# Mutating a nanobody against an antiterminator Q family protein

The target is an antiterminator Q family protein from Aeromonadaceae, possibly a single domain of it. Its site combines a helical surface, running from Arg67 to Tyr90 and rich in tyrosines, with a loop from Val25 to Gly28.

Target sequence: MNVKHLLQNWGNWSRCRIGTEYPPVALGMVDAVRWSQNSLDLTFTDEIALAVDRSVAELKNFEGEGRNLHYLLKHYYVSCYSCRYLSEVYNCRPDRISRELARAEMWVAARLHSDPLVRVA

Starting nanobody: EVQLVESGGGLVQPGGSLRLSCAASGGTSSISEMGWFRQAPGKEREFVAAILFEIGGTAYADSVKGRFTISADNSKNTAYLQMNSLKPEDTAVYYCAKRSNFYSADWGQGTLVTVSS

Modelled complex:
């Protein structure tokens, strides 16, 4: 399972674990395709989800670019904000959003590569 | 749990100005993400403006850019929407919303803005 797919499942897992009482809400312009997806792969366990969640959280502890990459992953995968909306709130061009997402995804992939739980999945 | 109270709505002539406030109480004191939405009679609720505090960014619907400004005062847990150059099509119930985390949101009850000559 590639890192984009892991992060998609992690985003869906994050929104679903709030429970059924309060459905997920977006406070901005979402990507309709990603927003409508709420299923998880059968192999995406809570243990894998927590490993991904920890890897994303580690970015926040890095000063400078790491904090921005942490929030970008959450806004993109958990809140499902569109790249257009993200380019506006981050005050940059959409291709910059794509590059920064790729950087954050590569970091998470590298971190998860050394995690024996995720390598089994 | 967070309670949100909107205020500042009312009747104004076209070209006029209003300032909406949204005070948050309860829950954690930090604001991570706040936004304004509006719903005109017979229409779906639509996005107006948002402020994301973690990154210091704002975004606006195309229909309000240049006329509306979102801001916030973290010490008062309050967000503001400054509405200038108001038009009859801005008539709606304005709702504020707040997220303290990425998983849930709280909504206010709404404040009516009527732009009419």
């Amino acid at each position: 399972m590639n890192v984009k797919h892991l992060l998609q499942n992690w985003g869906n897992w994050s929104r679903c674990r709030i429970g059924t009482e309060y459905p997920p809400v977006a406070l901005g312009m979402v990507d309709a395709v990603r927003w409508s997806q709420n299923s998880l792969d059968l192999t995406f366990t809570d243990e894998i989800a927590l490993a991904v969640d920890r890897s994303v959280a580690e970015l926040k502890n890095f000063e400078g670019e790491g904090r921005n990459l942490h929030y970008l992953l959450k806004h993109y995968y958990v809140s499902c904000y569109s790249c257009r909306y993200l380019s506006e709130v981050y005050n940059c061009r959409p291709d910059r959003i794509s590059r920064e997402l790729a950087r954050a995804e590569m970091w998470v992939a590298a971190r998860l590569h050394s995690d024996p739980l995720v390598r089994v999945a | 749990e967070v309670q949100l109270v909107e205020s500042g709505g009312g009747l104004v002539q076209p070209g006029g100005s209003l300032r909406l406030s949204c005070a948050a109480s309860g829950g954690t004191s930090s604001i991570s993400e706040m936004g304004w939405f509006r719903q005109a009679p017979g229409k779906e609720r639509e996005f107006v403006a948002a402020i994301l505090f973690e990154i210091g960014g704002t975004a606006y619907a195309d229909s309000v850019k240049g006329r509306f400004t979102i801001s916030a005062d973290n010490s008062k847990n309050t967000a503001y929407l400054q509405m200038n150059s108001l038009k009859p099509e801005d008539t709606a119930v304005y709702y504020c919303a707040k997220r303290s985390n990425f998983y849930s949101a709280d909504w206010g009850q709404g404040t009516l803005v009527t732009v009419s000559s």

All structures are models, and every verdict on binding is a prediction computed from them. Residues are numbered sequentially along each chain, without an antibody numbering scheme. Each round mutates the baseline, meaning the best design so far, and is compared with it.

## Round 1: Ile55 to Val and Arg99 to Pro

The binder's Ile55, in CDR2, rests against target Val89 and Tyr90. Its Arg99, in CDR3, touches Leu27 and hydrogen-bonds to Ser79, Tyr81 and the Val25 backbone. The variant is a far poorer predicted binder, with no reliable placement on the target. Proline cannot supply those hydrogen bonds, a plausible cause, although the shorter valine may contribute.

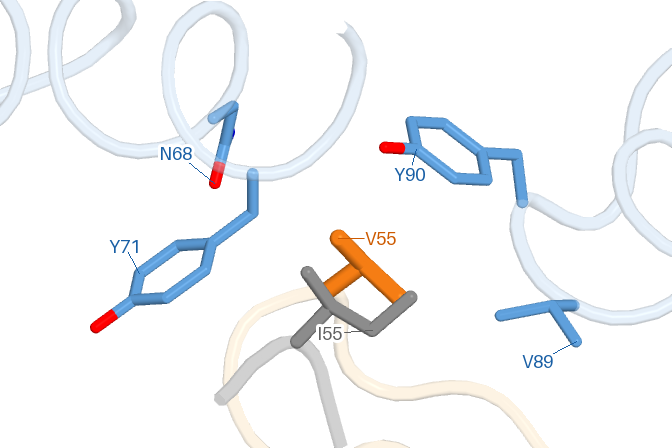
Ile55 to Val near Tyr71, Val89 and Tyr90, with the old side chain gray, the new one orange and target residues blue. These views use one predicted model apiece and draw its polar contacts as dashes; the text follows the consensus of the predictions, so the two can differ.

## Round 2: Glu33 to Met and Ala59 to Tyr

Glu33, in CDR1, hydrogen-bonds to target Tyr81, while Ala59, in CDR2, sits against target Tyr85 and Glu88. Mutating both gives a much poorer predicted binder whose position is uncertain. Methionine gives up the carboxylate that accepts the bond, and tyrosine may be too bulky for the alanine's space.

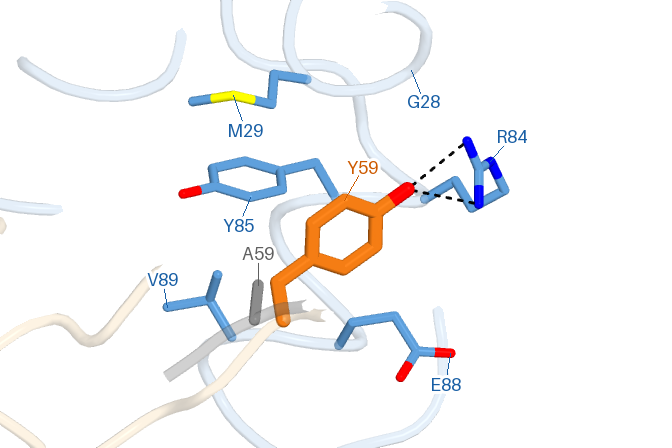
Ala59 to Tyr beside target Arg84, Tyr85 and Glu88.

## Round 3: Gly57 to Arg and Phe102 to Val

Gly57, in CDR2, grazes target Val89. Phe102, in CDR3, lies across target Tyr71, Lys74, His75 and Val78. The result is a far poorer predicted binder, and the model cannot settle on a complex. Arginine may crowd the glycine's position, but its effect cannot be separated from the valine's.

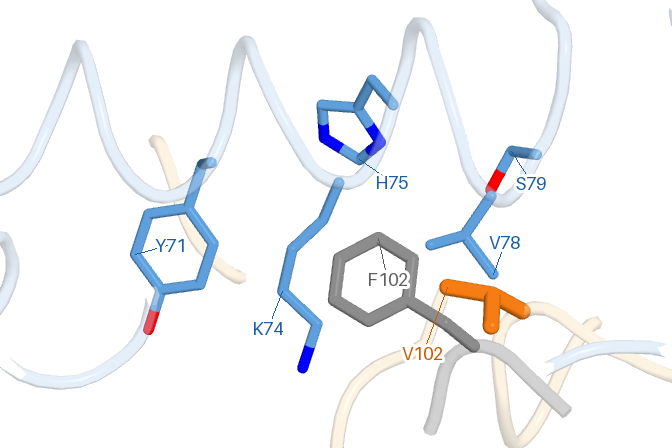
Phe102 to Val among target Tyr71, Lys74, His75 and Val78.

## Round 4: Leu52 to Gln and Gly57 to Asp

Leu52, in CDR2, contacts target His75 and Val89, and Gly57 just reaches the same valine. This pair also makes a much poorer predicted binder, without a dependable binding mode. Both mutations bring polar groups toward a hydrophobic side chain, where shedding water is probably costly.

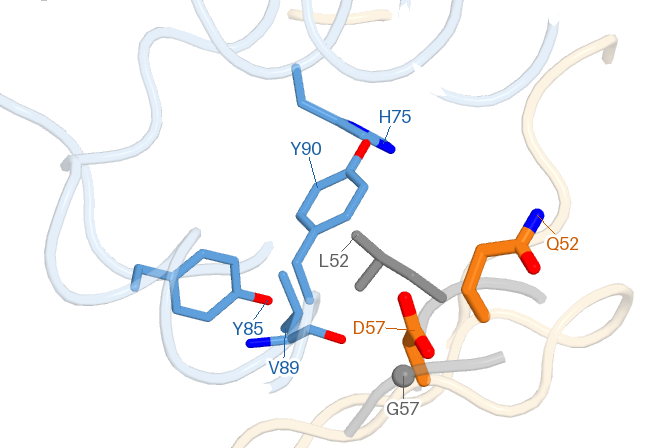
Leu52 to Gln and Gly57 to Asp, overlaid on the baseline pose near target His75 and Val89.

## Round 5: Gly57 to Lys and Arg99 to His

Gly57 has only its faint contact with target Val89, whereas Arg99 links the target's Val25 loop to Ser79 and Tyr81. A far poorer predicted binder results, with no trustworthy pose. Histidine is shorter than arginine and mostly neutral, and lysine may restrict a backbone that glycine leaves flexible.

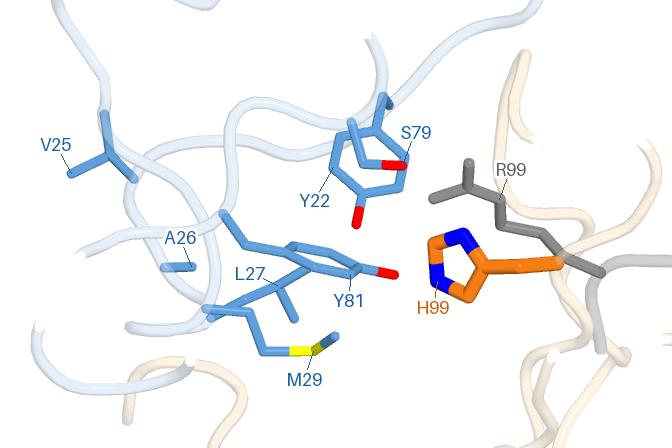
Arg99 to His near target Val25, Leu27, Ser79 and Tyr81.

## Round 6: Glu33 to Pro and Ala59 to Lys

Glu33 accepts a hydrogen bond from target Tyr81, and Ala59 fits against target Tyr85 and Glu88. The mutant is a much poorer predicted binder and cannot be placed with confidence. Lysine could in principle pair with Glu88, but its length, or proline's removal of the Tyr81 bond, may outweigh that.

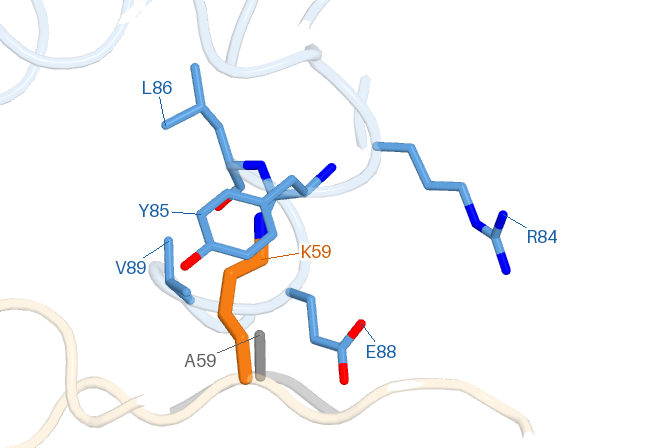
Ala59 to Lys, overlaid on the baseline pose beside target Tyr85 and Glu88.

## Round 7: Arg99 to His and Phe102 to Ile

Within CDR3, Arg99 bonds to target Val25, Ser79 and Tyr81, and Phe102 covers the helix from Tyr71 to Val78. The variant is a poorer predicted binder, again with an unresolved pose. Histidine at 99 is shared with round 5, which casts suspicion on it without isolating it.

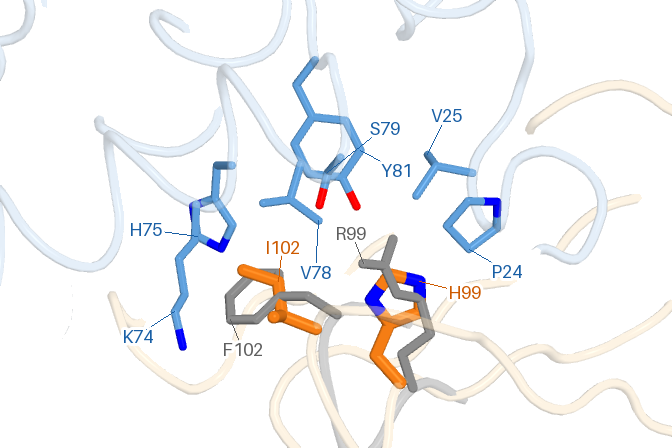
Phe102 to Ile and Arg99 to His near target Val25, His75, Val78 and Tyr81.

## Round 8: Ala50 to Arg and Ala97 to Met

Ala50, in CDR2, brushes target Leu27 and Tyr85, while Ala97, in CDR3, brushes Leu27. Enlarging both yields a far poorer predicted binder with no convincing complex. Light contact need not mean spare room, and these alanines may leave the space that Leu27 occupies.

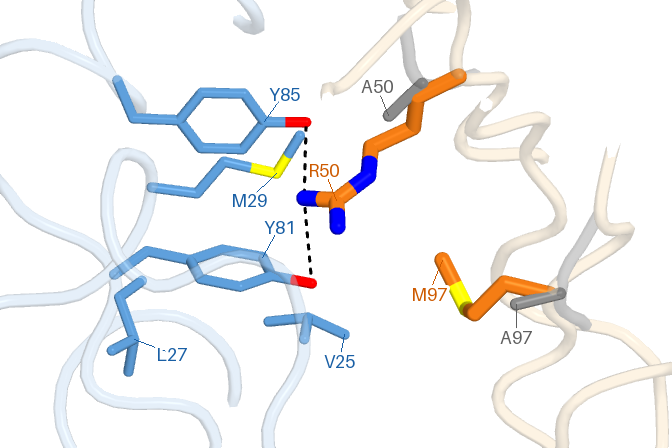
Ala50 to Arg and Ala97 to Met around target Leu27 and Tyr85.

## Round 9: Glu33 to Lys and Ala105 to Ser

Glu33 is a partner of target Tyr81, and Ala105, in CDR3, lightly touches target Val25 and Leu27. This design is a much poorer predicted binder, and its docking is uncertain. Lysine cannot accept the tyrosine's hydrogen bond and may repel the binder's own Arg99, while serine adds polarity beside a hydrophobic loop.

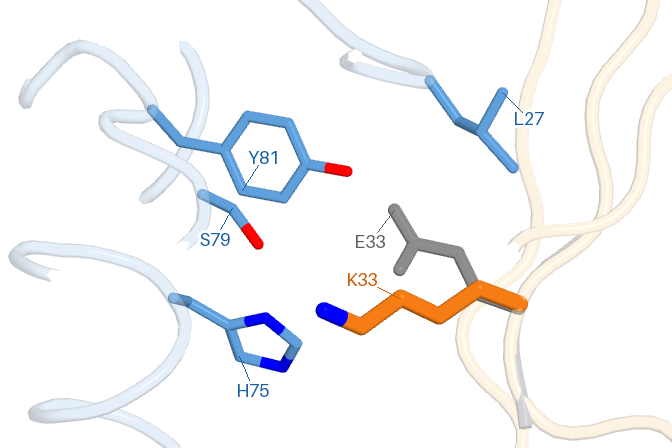
Glu33 to Lys, overlaid on the baseline pose near target Ser79 and Tyr81.

## Round 10: Leu52 to Phe and Arg99 to Lys

Leu52 meets target His75 and Val89, and Arg99 contacts target Val25, Leu27, Ser79 and Tyr81. The variant is a better predicted binder and becomes the baseline. Phe52 keeps the leucine's partners and adds Tyr81 and Tyr85, while Lys99 retains only the hydrogen bond to Tyr81. The ring probably fills an aromatic hollow more fully, and lysine preserves a long, positive donor, though neither mutation is tested alone.

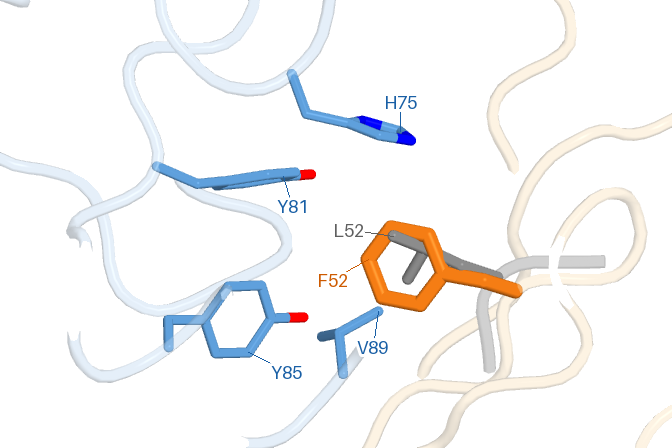
Leu52 to Phe among target His75, Tyr81, Tyr85 and Val89.

## Round 11: Thr58 to Ile and Lys99 to Tyr

Thr58, in CDR2, skims target Glu88 and Val89, and Lys99 hydrogen-bonds to target Tyr81. Replacing them produces a far poorer predicted binder that lacks a reliable pose. A rigid, neutral ring at 99 may be unable to stand in for a flexible cation, although the isoleucine could share responsibility.

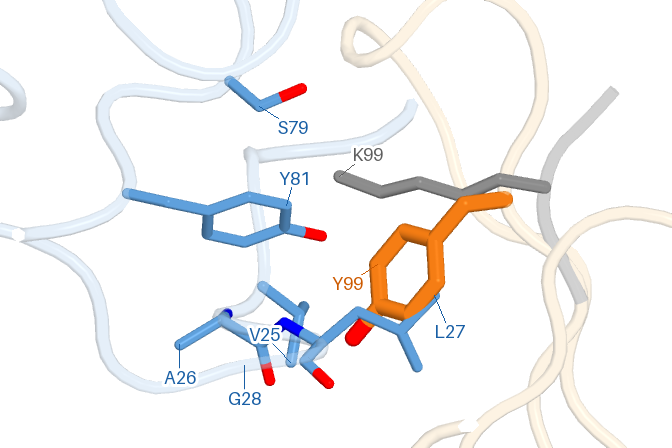
Lys99 to Tyr, overlaid on the baseline pose near target Leu27, Ser79 and Tyr81.

## Round 12: Phe52 to Val and Phe102 to Asn

Phe52 sits among target His75, Tyr81, Tyr85 and Val89. Phe102 contacts target Tyr71, Lys74, His75 and Val78, with a backbone hydrogen bond to Ser79. The mutant is a better predicted binder, and both mutations carry forward.

Val52 touches only Val89, and Asn102 merely grazes target Ile18, so these contacts do not explain the gain. Elsewhere, the binder's Glu54 gains a backbone hydrogen bond with target Arg67, and its Tyr103 now leans on and hydrogen-bonds to target Lys74. Removing bulk may let these neighbors settle closer.

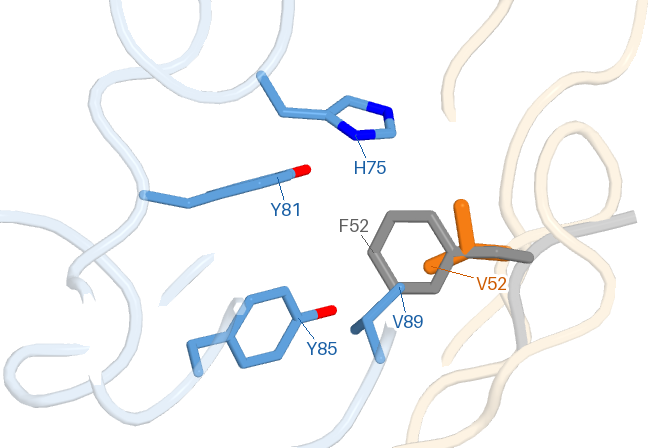
Phe52 to Val among target His75, Tyr81, Tyr85 and Val89.

## Round 13: Val52 to Phe and Ala105 to Ile

Val52 contacts target Val89, and Ala105 now rests on target Tyr22. Together the mutations give a better predicted binder, which becomes the baseline.

Phe52 recovers His75, Tyr81 and Tyr85, and Ile105 lies against target Val25. The pose shifts: framework Phe37 trades target Met29 for Leu27, framework Phe47 gains Leu27 and Gly28, and Tyr103 loses its hydrogen bond to Lys74. Fuller hydrophobic packing at both the hollow and the loop likely outweighs that loss.

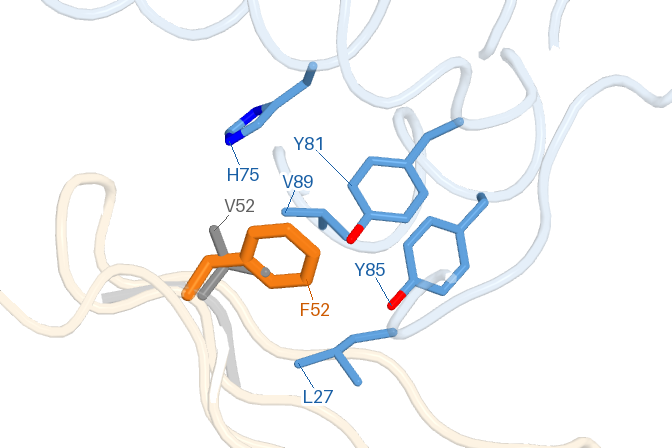
Val52 to Phe among target His75, Tyr81, Tyr85 and Val89.

## Round 14: Phe52 to Leu and Gly57 to Ser

Phe52 occupies the hollow lined by target His75, Tyr81, Tyr85 and Val89, with Gly57 at the edge of Val89. The variant is a far poorer predicted binder, with no well-defined placement. Leucine supports a pose in the starting design, so the smaller side chain is an incomplete explanation. Even serine may be too much at 57.

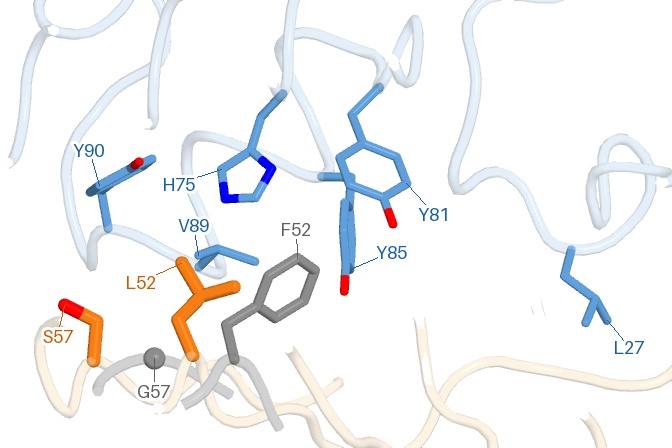
Phe52 to Leu and Gly57 to Ser near target Tyr81, Tyr85, Val89 and Tyr90.

## Round 15: Ala50 to Gly and Phe52 to Arg

Ala50 makes slight contact with target Leu27 and Tyr85, and Phe52 fills the neighboring hollow. The outcome is a much poorer predicted binder that the model cannot position reliably. Arginine probably buries a charge where only hydrophobic residues have supported a pose, and glycine may loosen the strand.

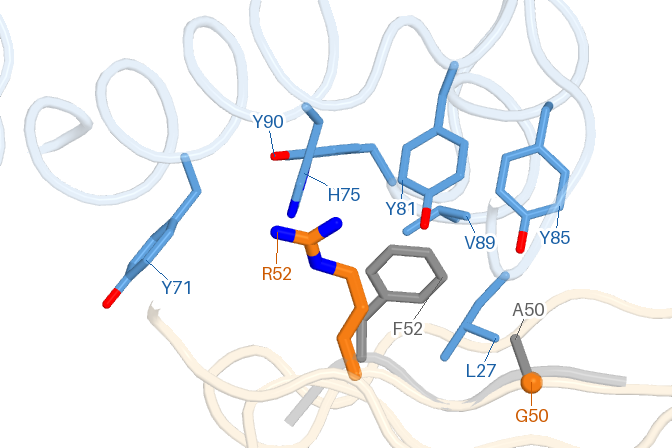
Phe52 to Arg and Ala50 to Gly, overlaid on the baseline pose near target Leu27, His75 and Tyr85.

## Round 16: Ile55 to Leu and Tyr103 to Asp

Ile55 nestles against target Tyr71, Val89 and Tyr90, while Tyr103, in CDR3, covers target Lys74 and Val78. This variant is a far poorer predicted binder.

Leu55 loses Val89, and Asp103 forms a salt bridge with Lys74 and touches Ile18 but leaves Val78. As the pose shifts, the binder's Glu33 stops packing against Tyr81, Phe37 slips from Leu27 to Met29, and Phe47 loses Gly28. The salt bridge apparently cannot repay the lost packing.

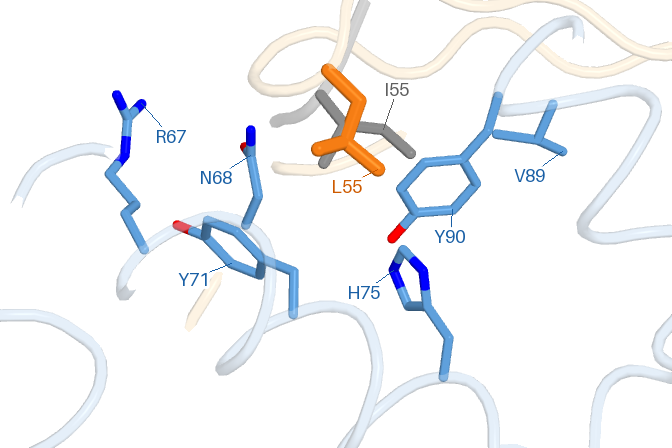
Ile55 to Leu near target Tyr71, Val89 and Tyr90.

## The final design

The round 13 design is the best overall and a far better predicted binder than the start, with a confidently modeled interface. It carries Leu52 to Phe, Arg99 to Lys, Phe102 to Asn and Ala105 to Ile.

Final nanobody: EVQLVESGGGLVQPGGSLRLSCAASGGTSSISEMGWFRQAPGKEREFVAAIFFEIGGTAYADSVKGRFTISADNSKNTAYLQMNSLKPEDTAVYYCAKKSNNYSIDWGQGTLVTVSS

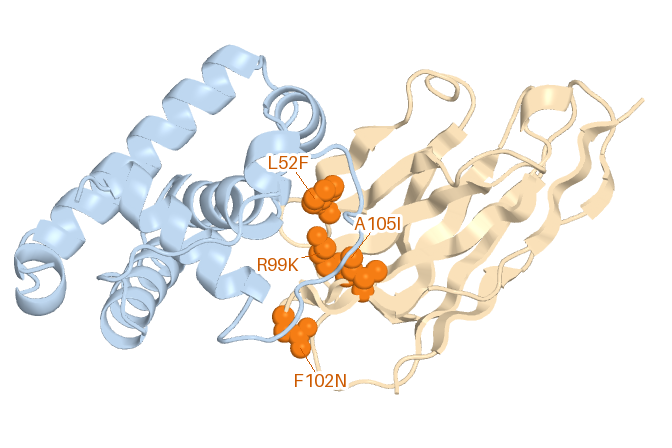
The final complex, with the target pale blue, the binder pale orange and side chains that differ from the start as orange spheres.

## What the target wants from a binder

The predictions favor hydrophobic packing in two regions. On the target's helices, the binder's Phe52 fills the hollow beside Tyr81 and Tyr85, Ile55 meets Tyr71, Val89 and Tyr90, and Tyr103 covers Lys74 and Val78. At the target's loop, Phe37 and Phe47 hold Leu27, while Ile105 and Trp107 hold Val25. Position 102 does not need a ring and accommodates asparagine.

The favored polar anchors are an acceptor at 33 and a long cation at 99, both bonded to target Tyr81. In the framework, Asp62 pairs with target Arg84, and Lys65 and the Tyr60 backbone engage target Glu88.

Because mutations come in pairs, individual effects remain inferences. The predictions nonetheless favor keeping Gly57 and the alanines at 50, 59 and 97, and they argue against polar residues at 52, rings at 99, replacing Glu33, and trading packing for a salt bridge.